An arginine on a helix, ringed by acidic binder side chains, is the most distinctive residue of this site on a MarR family transcriptional regulator from Pseudomonadota. The binder is an antibody Fv. All structures and outcomes here are predicted, not measured.

Target: MLSPHEFSMLLRIARAPDSVDLANPAFAVLVEKRLVDDAQVRMNAIAARPALTPIGQLLLARFDEAA

Starting design: VH: EVQLVESGGGLVQPGGSLRLSCAASGFTEDTTDFHWVRQAPGKGLEWIGEIFPEYELTNVHEKFKDRFTISVDKAKNSAYLQMNSLRAEDTAVYYCTRGGLDDDTPQGAGVWGQGTLVTVSS VL: DIQLTQSPSSLSASVGDRVTITCRASESVNYRSLKLLQWYQQKPGKAPKLLIYAISNLQSGVPSRFSGSGSGTDFTLTISSLQPEDFATYYCQQERRTVTFGQGTKLEIK

Backbone model:
């Protein structure tokens, strides 16, 4: 089950990925639940950004008010 | 082998209730959603709603929200459709479906059950 | 809801014909990188079967004579050389916000 805080972070990753606090436990939950891809973050890429997985995008296509 | 099996259909009087079950087997991922879709005799396909079992997020079309509820039992890998205040126009074959077979291709109903007939008649 | 209008509602064709079915959406079916448009085949007394997902991707096990194309709001399903087993009803489906289906196109043997 996603908490409101976790869902809010999912929206933030979709809309403003550069503003996301990667140390926030909600980010780790979203990666563990496979809604967010952290490949760039794990590789220590310069300007690394989290990205939505295909499931994360599909979920937001249904539940994001701006969809 | 992936499979969906619906059950619980039958004859019910107007105003009655019925609970449909959809048992899933053979799936290796459980992040994709279950859907309920119905088809009245001789008519097209009509989406009822969905549930994402892993996230427990439910979306039921506004047409059905006040009478139909979708739920899941993750331990049984099963989805349910609770139908209340049934009317004659609810007579249809009810299908459960599941989205893509893995996280990389989540969209589209890749797996369908064979359907269960609900007949609402006095 | 995004409305999907299929054309034609029915058609008759012969084995070997090239058949094109269209689906027009009342608004875009795209969300971010997702192209939320599918095609299904349904034979009488059977559940629908997924043919094409994401506008143009052929589902595993579907013959290569089926193809999908289009963008934005206008989509087509093409059968390049019609076979006897292709006589069925075809539906387009979109998944942006809610799920909707087109009204169906019945393909009959001439």
């Amino acid at each position: 089950m996603l908490s409101p805080h976790e869902f809010s972070m999912l929206l933030r990753i979709a809309r403003a990925p550069d503003s996301v606090d990667l140390a926030n436990p909600a980010f780790a939950v979203l990666v563990e639940k496979r809604l967010v891809d952290d490949a760039q973050v794990r590789m220590n890429a310069i300007a690394a950004r989290p990205a939505l997985t295909p499931i994360g995008q599909l979920l937001l296509a249904r539940f994001d008010e701006a969809a | 082998e992936v499979q969906l099996v619906e059950s619980g259909g039958g004859l019910v009087q107007p105003g009655g209730s019925l609970r449909l079950s959809c048992a899933a087997s053979g799936f290796t991922e459980d992040t994709t959603d279950f859907h309920w879709v119905r088809q009245a005799p001789g008519k097209g396909l009509e989406w009822i709603g969905e549930i994402f079992p892993e996230y427990e997020l439910t979306n039921v079309h506004e047409k059905f929200k006040d009478r139909f509820t979708i739920s899941v039992d993750k331990a049984k890998n099963s989805a349910y459709l609770q139908m209340n205040s049934l009317r004659a126009e609810d007579t249809a074959v009810y299908y459960c479906t599941r989205g893509g077979l893995d996280d990389d291709t989540p969209q589209g109903a890749g797996v369908w059950g064979q359907g269960t007939l609900v007949t609402v008649s006095s | 809801d995004i409305q999907l209008t299929q054309s034609p509602s029915s058609l008759s064709a012969s084995v070997g014909d090239r058949v094109t079915i269209t689906c027009r959406a009342s608004e875009s079916v795209n969300y971010r990188s997702l192209k939320l448009l599918q095609w299904y085949q349904q034979k009488p007394g059977k559940a629908p079967k997924l043919l094409i997902y994401a506008i143009s991707n052929l589902q595993s096990g579907v013959p290569s004579r089926f193809s999908g194309s289009g963008s934005g709001t206008d989509f087509t399903l093409t059968i390049s050389s019609l076979q006897p087993e292709d006589f069925a009803t075809y539906y387009c489906q979109q998944e942006r916000r809610t799920v909707t289906f087109g009204q169906g196109t019945k393909l009959e043997i001439k």

Numbering runs sequentially along each chain. H: and L: mark the binder's heavy and light chains, and target residues have no prefix. That arginine, Arg62, pairs with H:Asp33, H:Glu50 and L:Glu95, beside a hydrophobic patch of Ile55, Leu58, Leu59 and Phe63. Each candidate is compared with the parent sequence, the best design so far.

## Candidate 1

H:Phe52→Asn replaces a ring against Leu58 and Phe63. L:Tyr31→Thr replaces one that touches Gln57, Leu60, Ala61 and Ala67 and hydrogen-bonds to Asp64. Predicted affinity after these substitutions: sharply reduced. The model cannot place the binder reliably, perhaps because small polar residues cover too little hydrophobic surface.

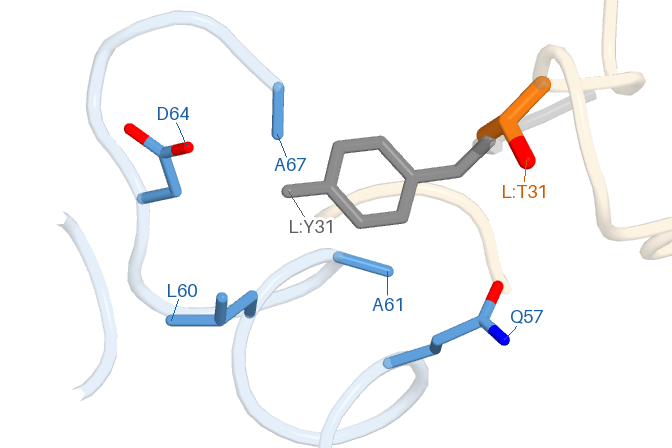
L:Tyr31→Thr overlaid on the parent's pose near Gln57, Leu60, Ala61 and Asp64, with the old side chain gray, the new orange and target residues blue. These views use one predicted model apiece and draw its polar contacts as dashes; the text goes by what most predictions agree on, which may be fewer bonds.

## Candidate 2

H:Asp33→Tyr alters an Arg62 partner, H:Phe52→Val shrinks the ring on Leu58 and Phe63, and L:Arg97→Asn changes a residue bonded to the Ala61 and Ala67 backbones. With the parent sequence as baseline, these lower predicted affinity. H:Tyr33 meets Arg62 without a charge, H:Val52 only grazes Leu59, and L:Asn97 trades Ala67 for the Arg62 backbone. Salt bridges to Arg34 also go, so several losses may contribute.

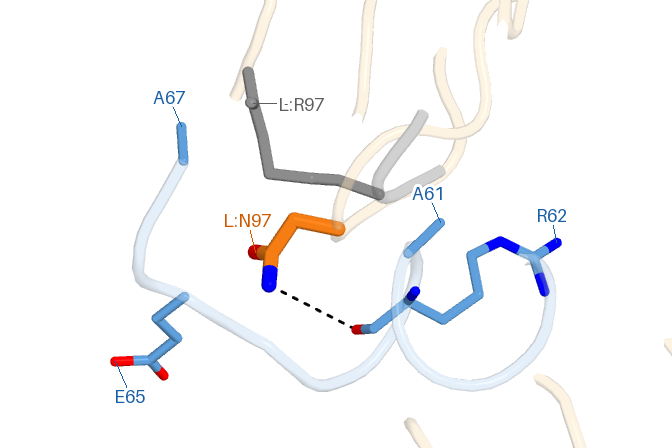
L:Arg97→Asn with Ala61, Arg62 and Ala67.

## Candidate 3

H:Asp33→Glu and L:Arg97→Lys preserve the charges facing Arg62 and Ala67. H:Tyr55→Trp enlarges a ring that sits among Leu2, Lys33, Leu35, Ile55 and Leu59 and bonds to the Lys33 backbone. In this variant, the binder's modelled hold is weaker. H:Trp55 keeps the packing but not the bond, H:Glu33 loses the salt bridge, and L:Lys97 loses Ala67. Geometry appears to matter beyond chemical class.

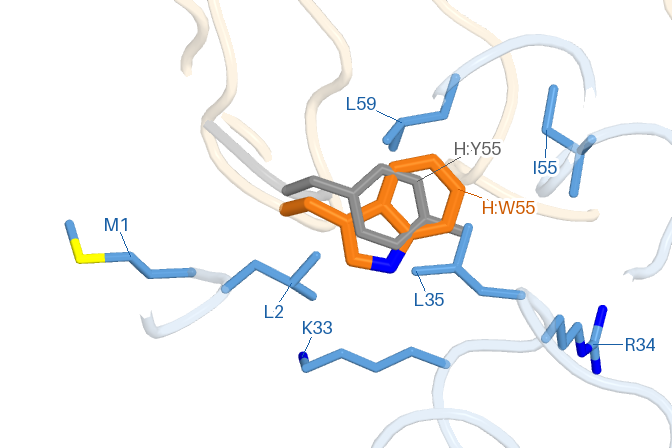
H:Tyr55→Trp among Leu2, Lys33, Leu35, Ile55 and Leu59.

## Candidate 4

L:Tyr31→Ser and L:Arg97→Ser shorten two residues touching Ala61 and Ala67, while L:Val99→Ile extends one that skims Arg62. Predicted affinity: much reduced. L:Ile99 now rests against Arg62, but both serines retain only Ala61, probably leaving the target's C-terminal end poorly held.

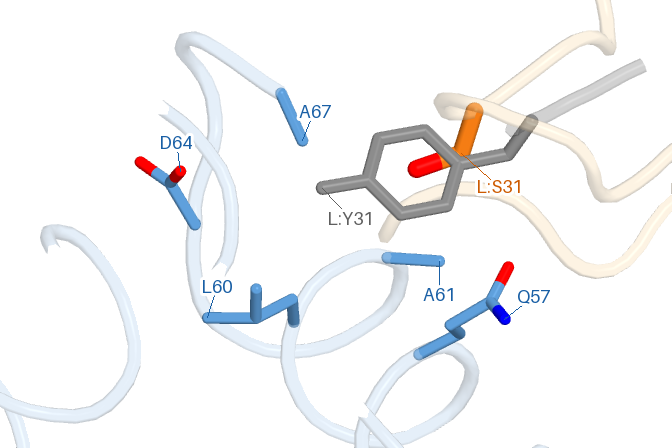
L:Tyr31→Ser with Gln57, Leu60, Ala61, Asp64 and Ala67.

## Candidate 5

H:Thr31→Arg changes a contact with Ile55, and L:Ser33→Thr a hydrogen-bond partner of Gln57. The pair keeps predicted affinity near baseline. L:Thr33 preserves both bonds to Gln57. H:Arg31 lies against Arg34, where added contact may offset the repulsion of like charges.

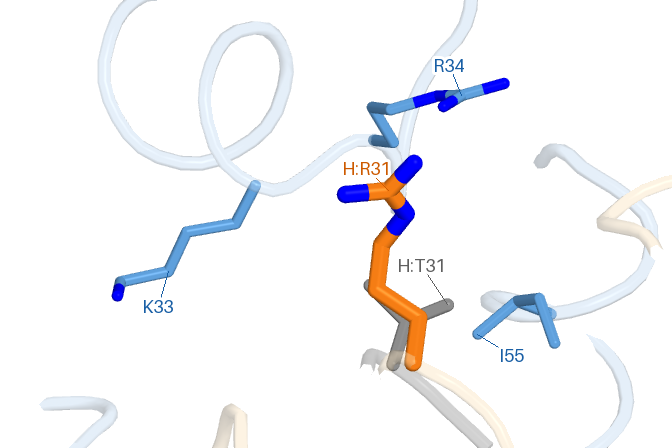
H:Thr31→Arg near Arg34 and Ile55.

## Candidate 6

H:Thr31→Tyr and H:Asp103→Leu alter two Ile55 contacts, the latter also salt-bridged to Arg34. L:Arg97→Tyr replaces the residue reaching Ala67. The modelled hold is weaker. H:Tyr31 lies on Lys33 and Arg34, H:Leu103 on Arg34 and Ile55, and L:Tyr97 on Glu65. This packing seemingly cannot repay the lost polar bonds to Arg34 and Ala67.

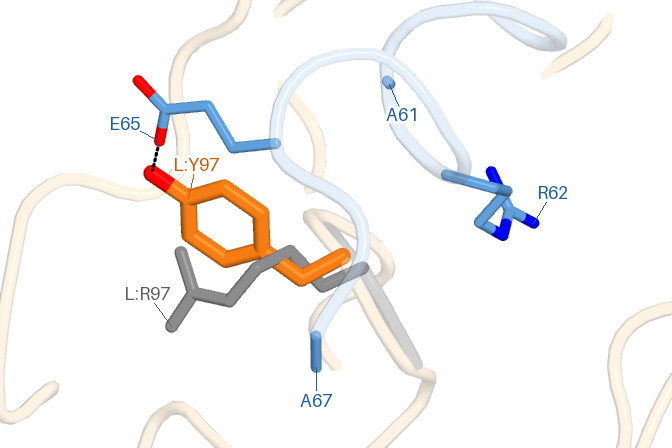
L:Arg97→Tyr with Ala61, Glu65 and Ala67.

## Candidate 7

H:Thr31→Asp changes the Ile55 contact, H:Asp104→Tyr a residue brushing Pro54, and L:Leu34→Val one against Gln57 and Leu58. Predicted affinity: reduced. H:Asp31 bridges to Arg34, but H:Asp103 stops doing so, and H:Tyr104 hardly engages. Lost packing on Pro54, Ile55 and Leu58 is a plausible cause.

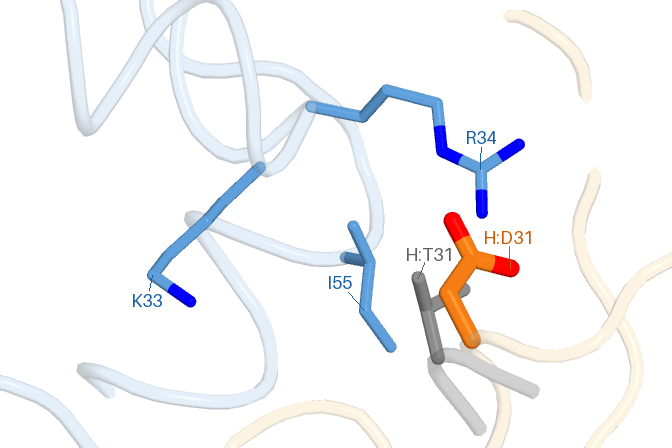
H:Thr31→Asp near Arg34 and Ile55.

## Candidate 8

H:Thr58→Val alters a marginal Phe63 contact, L:Tyr31→Lys removes the ring over Leu60 and Ala61, and L:Glu95→Arg reverses a charge paired with Arg62. Together they lower predicted affinity greatly. No dependable binding arrangement emerges. Repulsion from Arg62 and the missing ring are both likely factors.

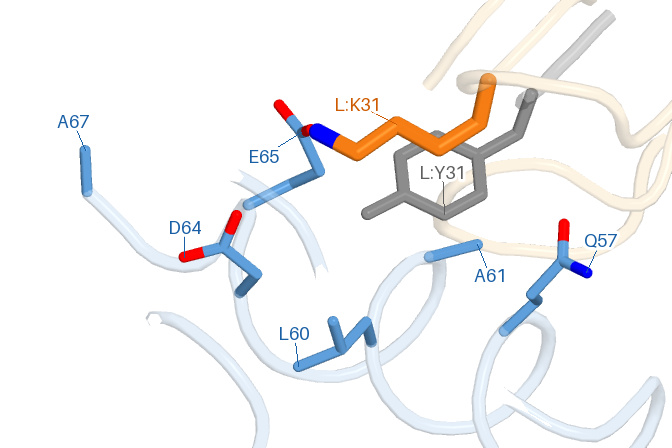
L:Tyr31→Lys with Gln57, Leu60, Ala61 and Asp64.

## Candidate 9

H:Thr31→Arg, at the Ile55 contact, returns with H:Pro106→Val, where proline touches Pro54, Ile55 and Leu58. The modelled hold is essentially unchanged. H:Arg31 finds no lasting partner, H:Val106 keeps only Leu58, and salt bridges to Arg34 disappear. New packing by H:Thr32 on Ile55, and H:Phe52 on Ile55 and Leu59, may compensate.

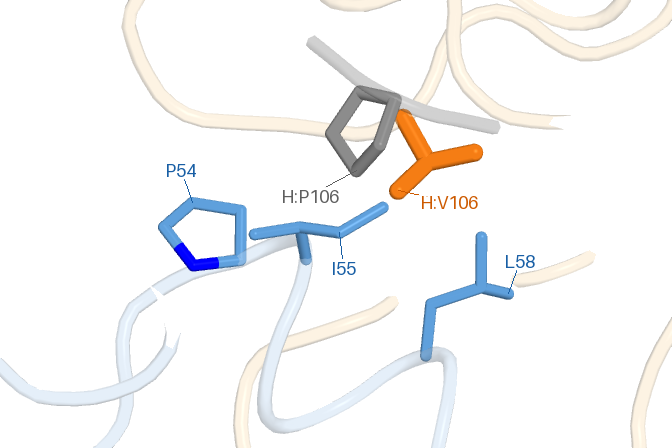
H:Pro106→Val with Pro54, Ile55 and Leu58.

## Candidate 10

H:Phe52→Leu replaces the ring on Leu58 and Phe63, and H:Thr58→Val the residue grazing Phe63. Predicted affinity: reduced. Neither new side chain stays in contact, and the bridge from H:Asp33 to Arg62 is among the other losses. Hydrophobicity alone seems insufficient at H:52, where a ring's reach may be needed.

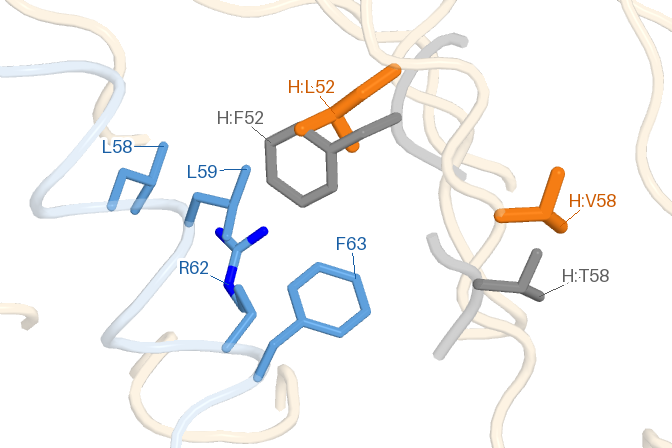
H:Phe52→Leu and H:Thr58→Val near Leu58, Leu59, Arg62 and Phe63.

## Candidate 11

H:Tyr55→Lys replaces the ring between Leu2, Leu35 and Ile55, and H:Leu57→Met changes a contact with Leu59 and Phe63. The pair lowers predicted affinity. H:Met57 additionally reaches Leu2 and Phe7. H:Lys55 bonds to the Met1 and Lys33 backbones but gives up Leu2 and Ile55, and its charge probably suits this largely nonpolar spot poorly.

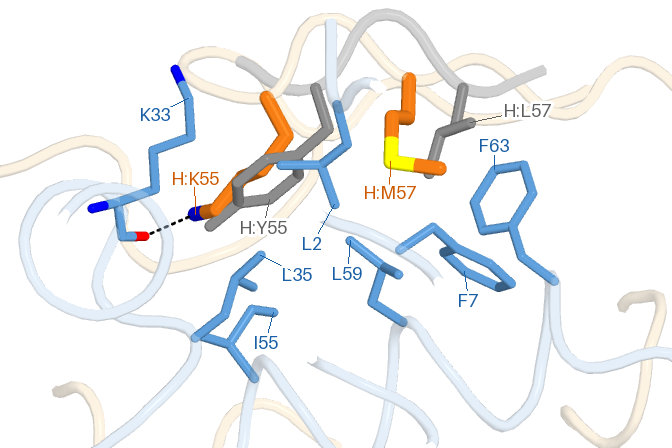
H:Tyr55→Lys and H:Leu57→Met with Leu2, Phe7, Lys33, Leu35, Leu59 and Phe63.

## Candidate 12

H:Leu57→Met, at the Leu59 and Phe63 contact, is combined with H:Pro106→Val, at the contact with Pro54, Ile55 and Leu58. The modelled hold is stronger, and both substitutions enter the parent sequence. H:Met57 again adds Leu2 and Phe7, H:Val106 retains Pro54 and Leu58, and H:Phe52 gains Leu59. H:Asp103 leaves Arg34 and Ile55, and L:Tyr31 loses its Asp64 bond. Wider hydrophobic coverage, helped by methionine's flexible reach, may outweigh those losses, though neither substitution is tested alone.

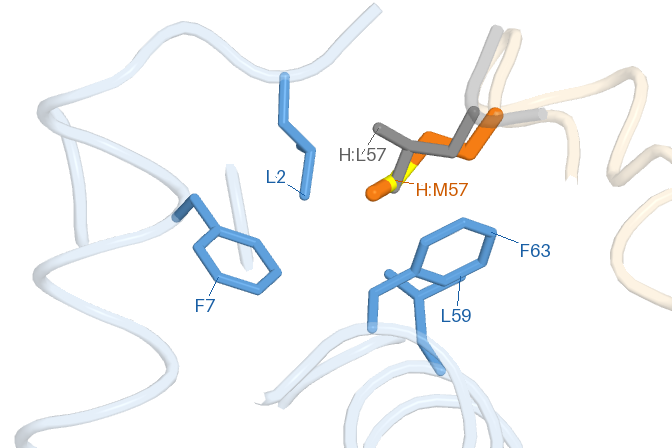
H:Leu57→Met with Leu2, Phe7, Leu59 and Phe63.

## Candidate 13

H:Glu54→Gln neutralizes a residue now only skimming Lys33. H:Tyr55→Trp alters the ring bonded to the Lys33 backbone, and L:Tyr31→Ile the ring across Gln57, Leu60, Ala61 and Ala67. Predicted affinity: sharply reduced. H:Gln54 remains marginal, H:Trp55 again lacks the bond, and L:Ile31 touches only Ala67. L:Arg32 swaps Ala14, Leu52 and Gln57 for Leu60 and Asp64, suggesting that L:Tyr31 helps position its loop.

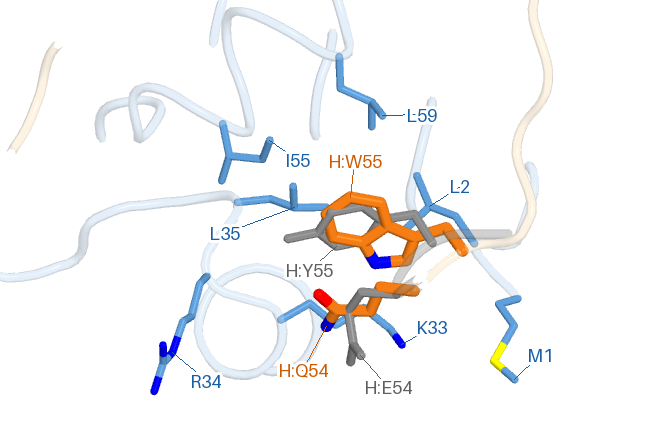
H:Tyr55→Trp and H:Glu54→Gln near Lys33, Leu35, Ile55 and Leu59.

## Candidate 14

H:Asn59→Pro changes a Phe63 contact, H:Val106→Tyr a contact with Pro54 and Leu58, and L:Ser33→Arg a partner of Gln57. These lower predicted affinity. H:Pro59 adds Arg62 and L:Tyr31 regains Asp64, but H:Tyr106 loses Pro54 and L:Arg33 keeps only its backbone bond. H:Asp33 also releases Arg62 and H:Phe52 leaves Phe63, so the cost may be spread widely.

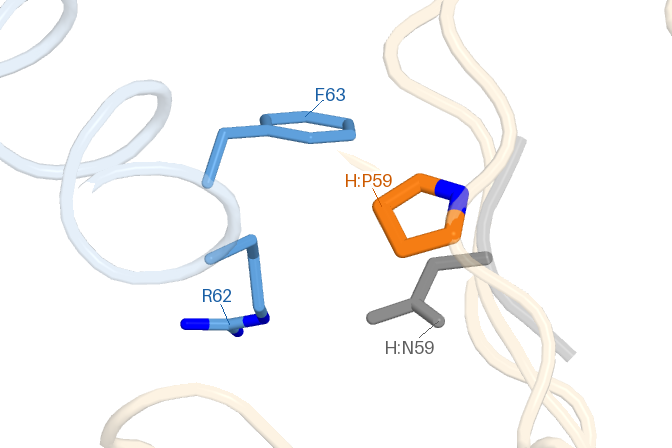
H:Asn59→Pro with Arg62 and Phe63.

## Candidate 15

H:Phe52→Tyr adds a hydroxyl to the ring on Leu58, Leu59 and Phe63, while L:Ser33→Ala removes one bonded to Gln57. The modelled hold is weaker. H:Tyr52 keeps its contacts and adds Ile55, while L:Ala33 retains only the backbone bond. The missing side-chain bond, or a hydroxyl in nonpolar surroundings, could be responsible.

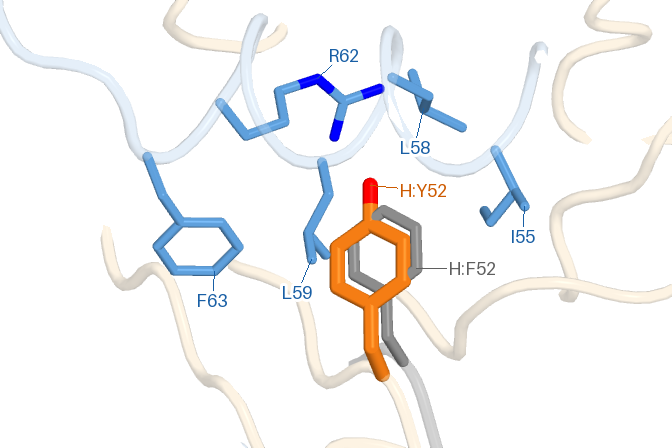
H:Phe52→Tyr with Ile55, Leu58, Leu59 and Phe63.

## Candidate 16

H:Glu56→Gly removes a side chain against Met1, H:Thr58→Ile enlarges one brushing Phe63, and H:Asp102→Ser changes a residue with no stable target contact. Predicted affinity: improved, and all three are carried forward. None of the new residues engages the target much, but H:Tyr55 gains a backbone-to-backbone bond with Leu2. Glycine may let the loop settle there, although the contacts cannot apportion the gain.

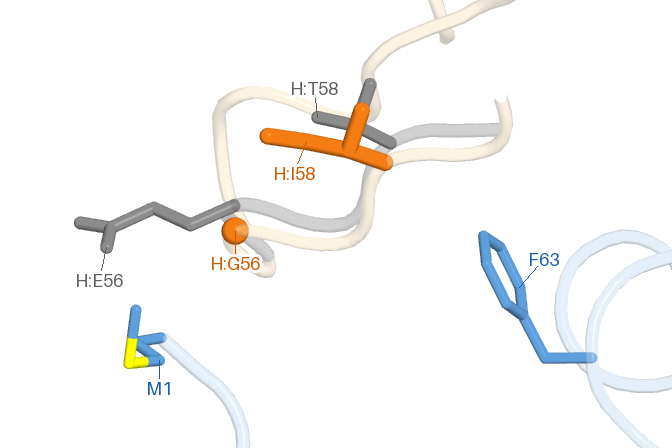
H:Glu56→Gly and H:Thr58→Ile with Met1 and Phe63.

## What this target wants

Candidate 16 is the best design, with a confidently modelled interface and predicted binding far better than the start. It carries H:Glu56→Gly, H:Leu57→Met, H:Thr58→Ile, H:Asp102→Ser and H:Pro106→Val.

Final design: VH: EVQLVESGGGLVQPGGSLRLSCAASGFTEDTTDFHWVRQAPGKGLEWIGEIFPEYGMINVHEKFKDRFTISVDKAKNSAYLQMNSLRAEDTAVYYCTRGGLSDDTVQGAGVWGQGTLVTVSS VL: DIQLTQSPSSLSASVGDRVTITCRASESVNYRSLKLLQWYQQKPGKAPKLLIYAISNLQSGVPSRFSGSGSGTDFTLTISSLQPEDFATYYCQQERRTVTFGQGTKLEIK

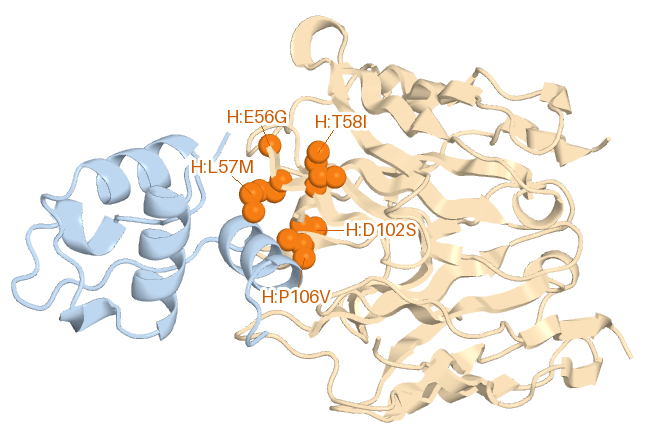
The final complex, with the target pale blue, the binder pale orange and side chains that differ from the start as orange spheres.

Every candidate combines substitutions, so preferences at single positions are inferences. The predictions favor broad hydrophobic coverage: phenylalanine at H:52 on Leu58, Leu59 and Phe63, methionine at H:57 reaching Phe7, and compact nonpolar residues at H:106 and L:34 against Leu58. They favor tyrosine at H:55 for packing and the bond to the Lys33 backbone, with glycine beside it. Tyrosine at L:31 stands out, since every candidate replacing it fares far worse.

Among polar contacts, the predictions favor acids at H:33, H:50 and L:95 around Arg62, a small hydroxyl side chain at L:33 for Gln57, and arginine at L:97 to reach Ala67. The Arg34 edge looks more forgiving: H:31 tolerates arginine, and H:Asp30 ends up supplying the salt bridge. They argue against replacing the three aromatic anchors, putting positive charge opposite Arg62, and assuming that a similar side chain will preserve a hydrogen bond or salt bridge.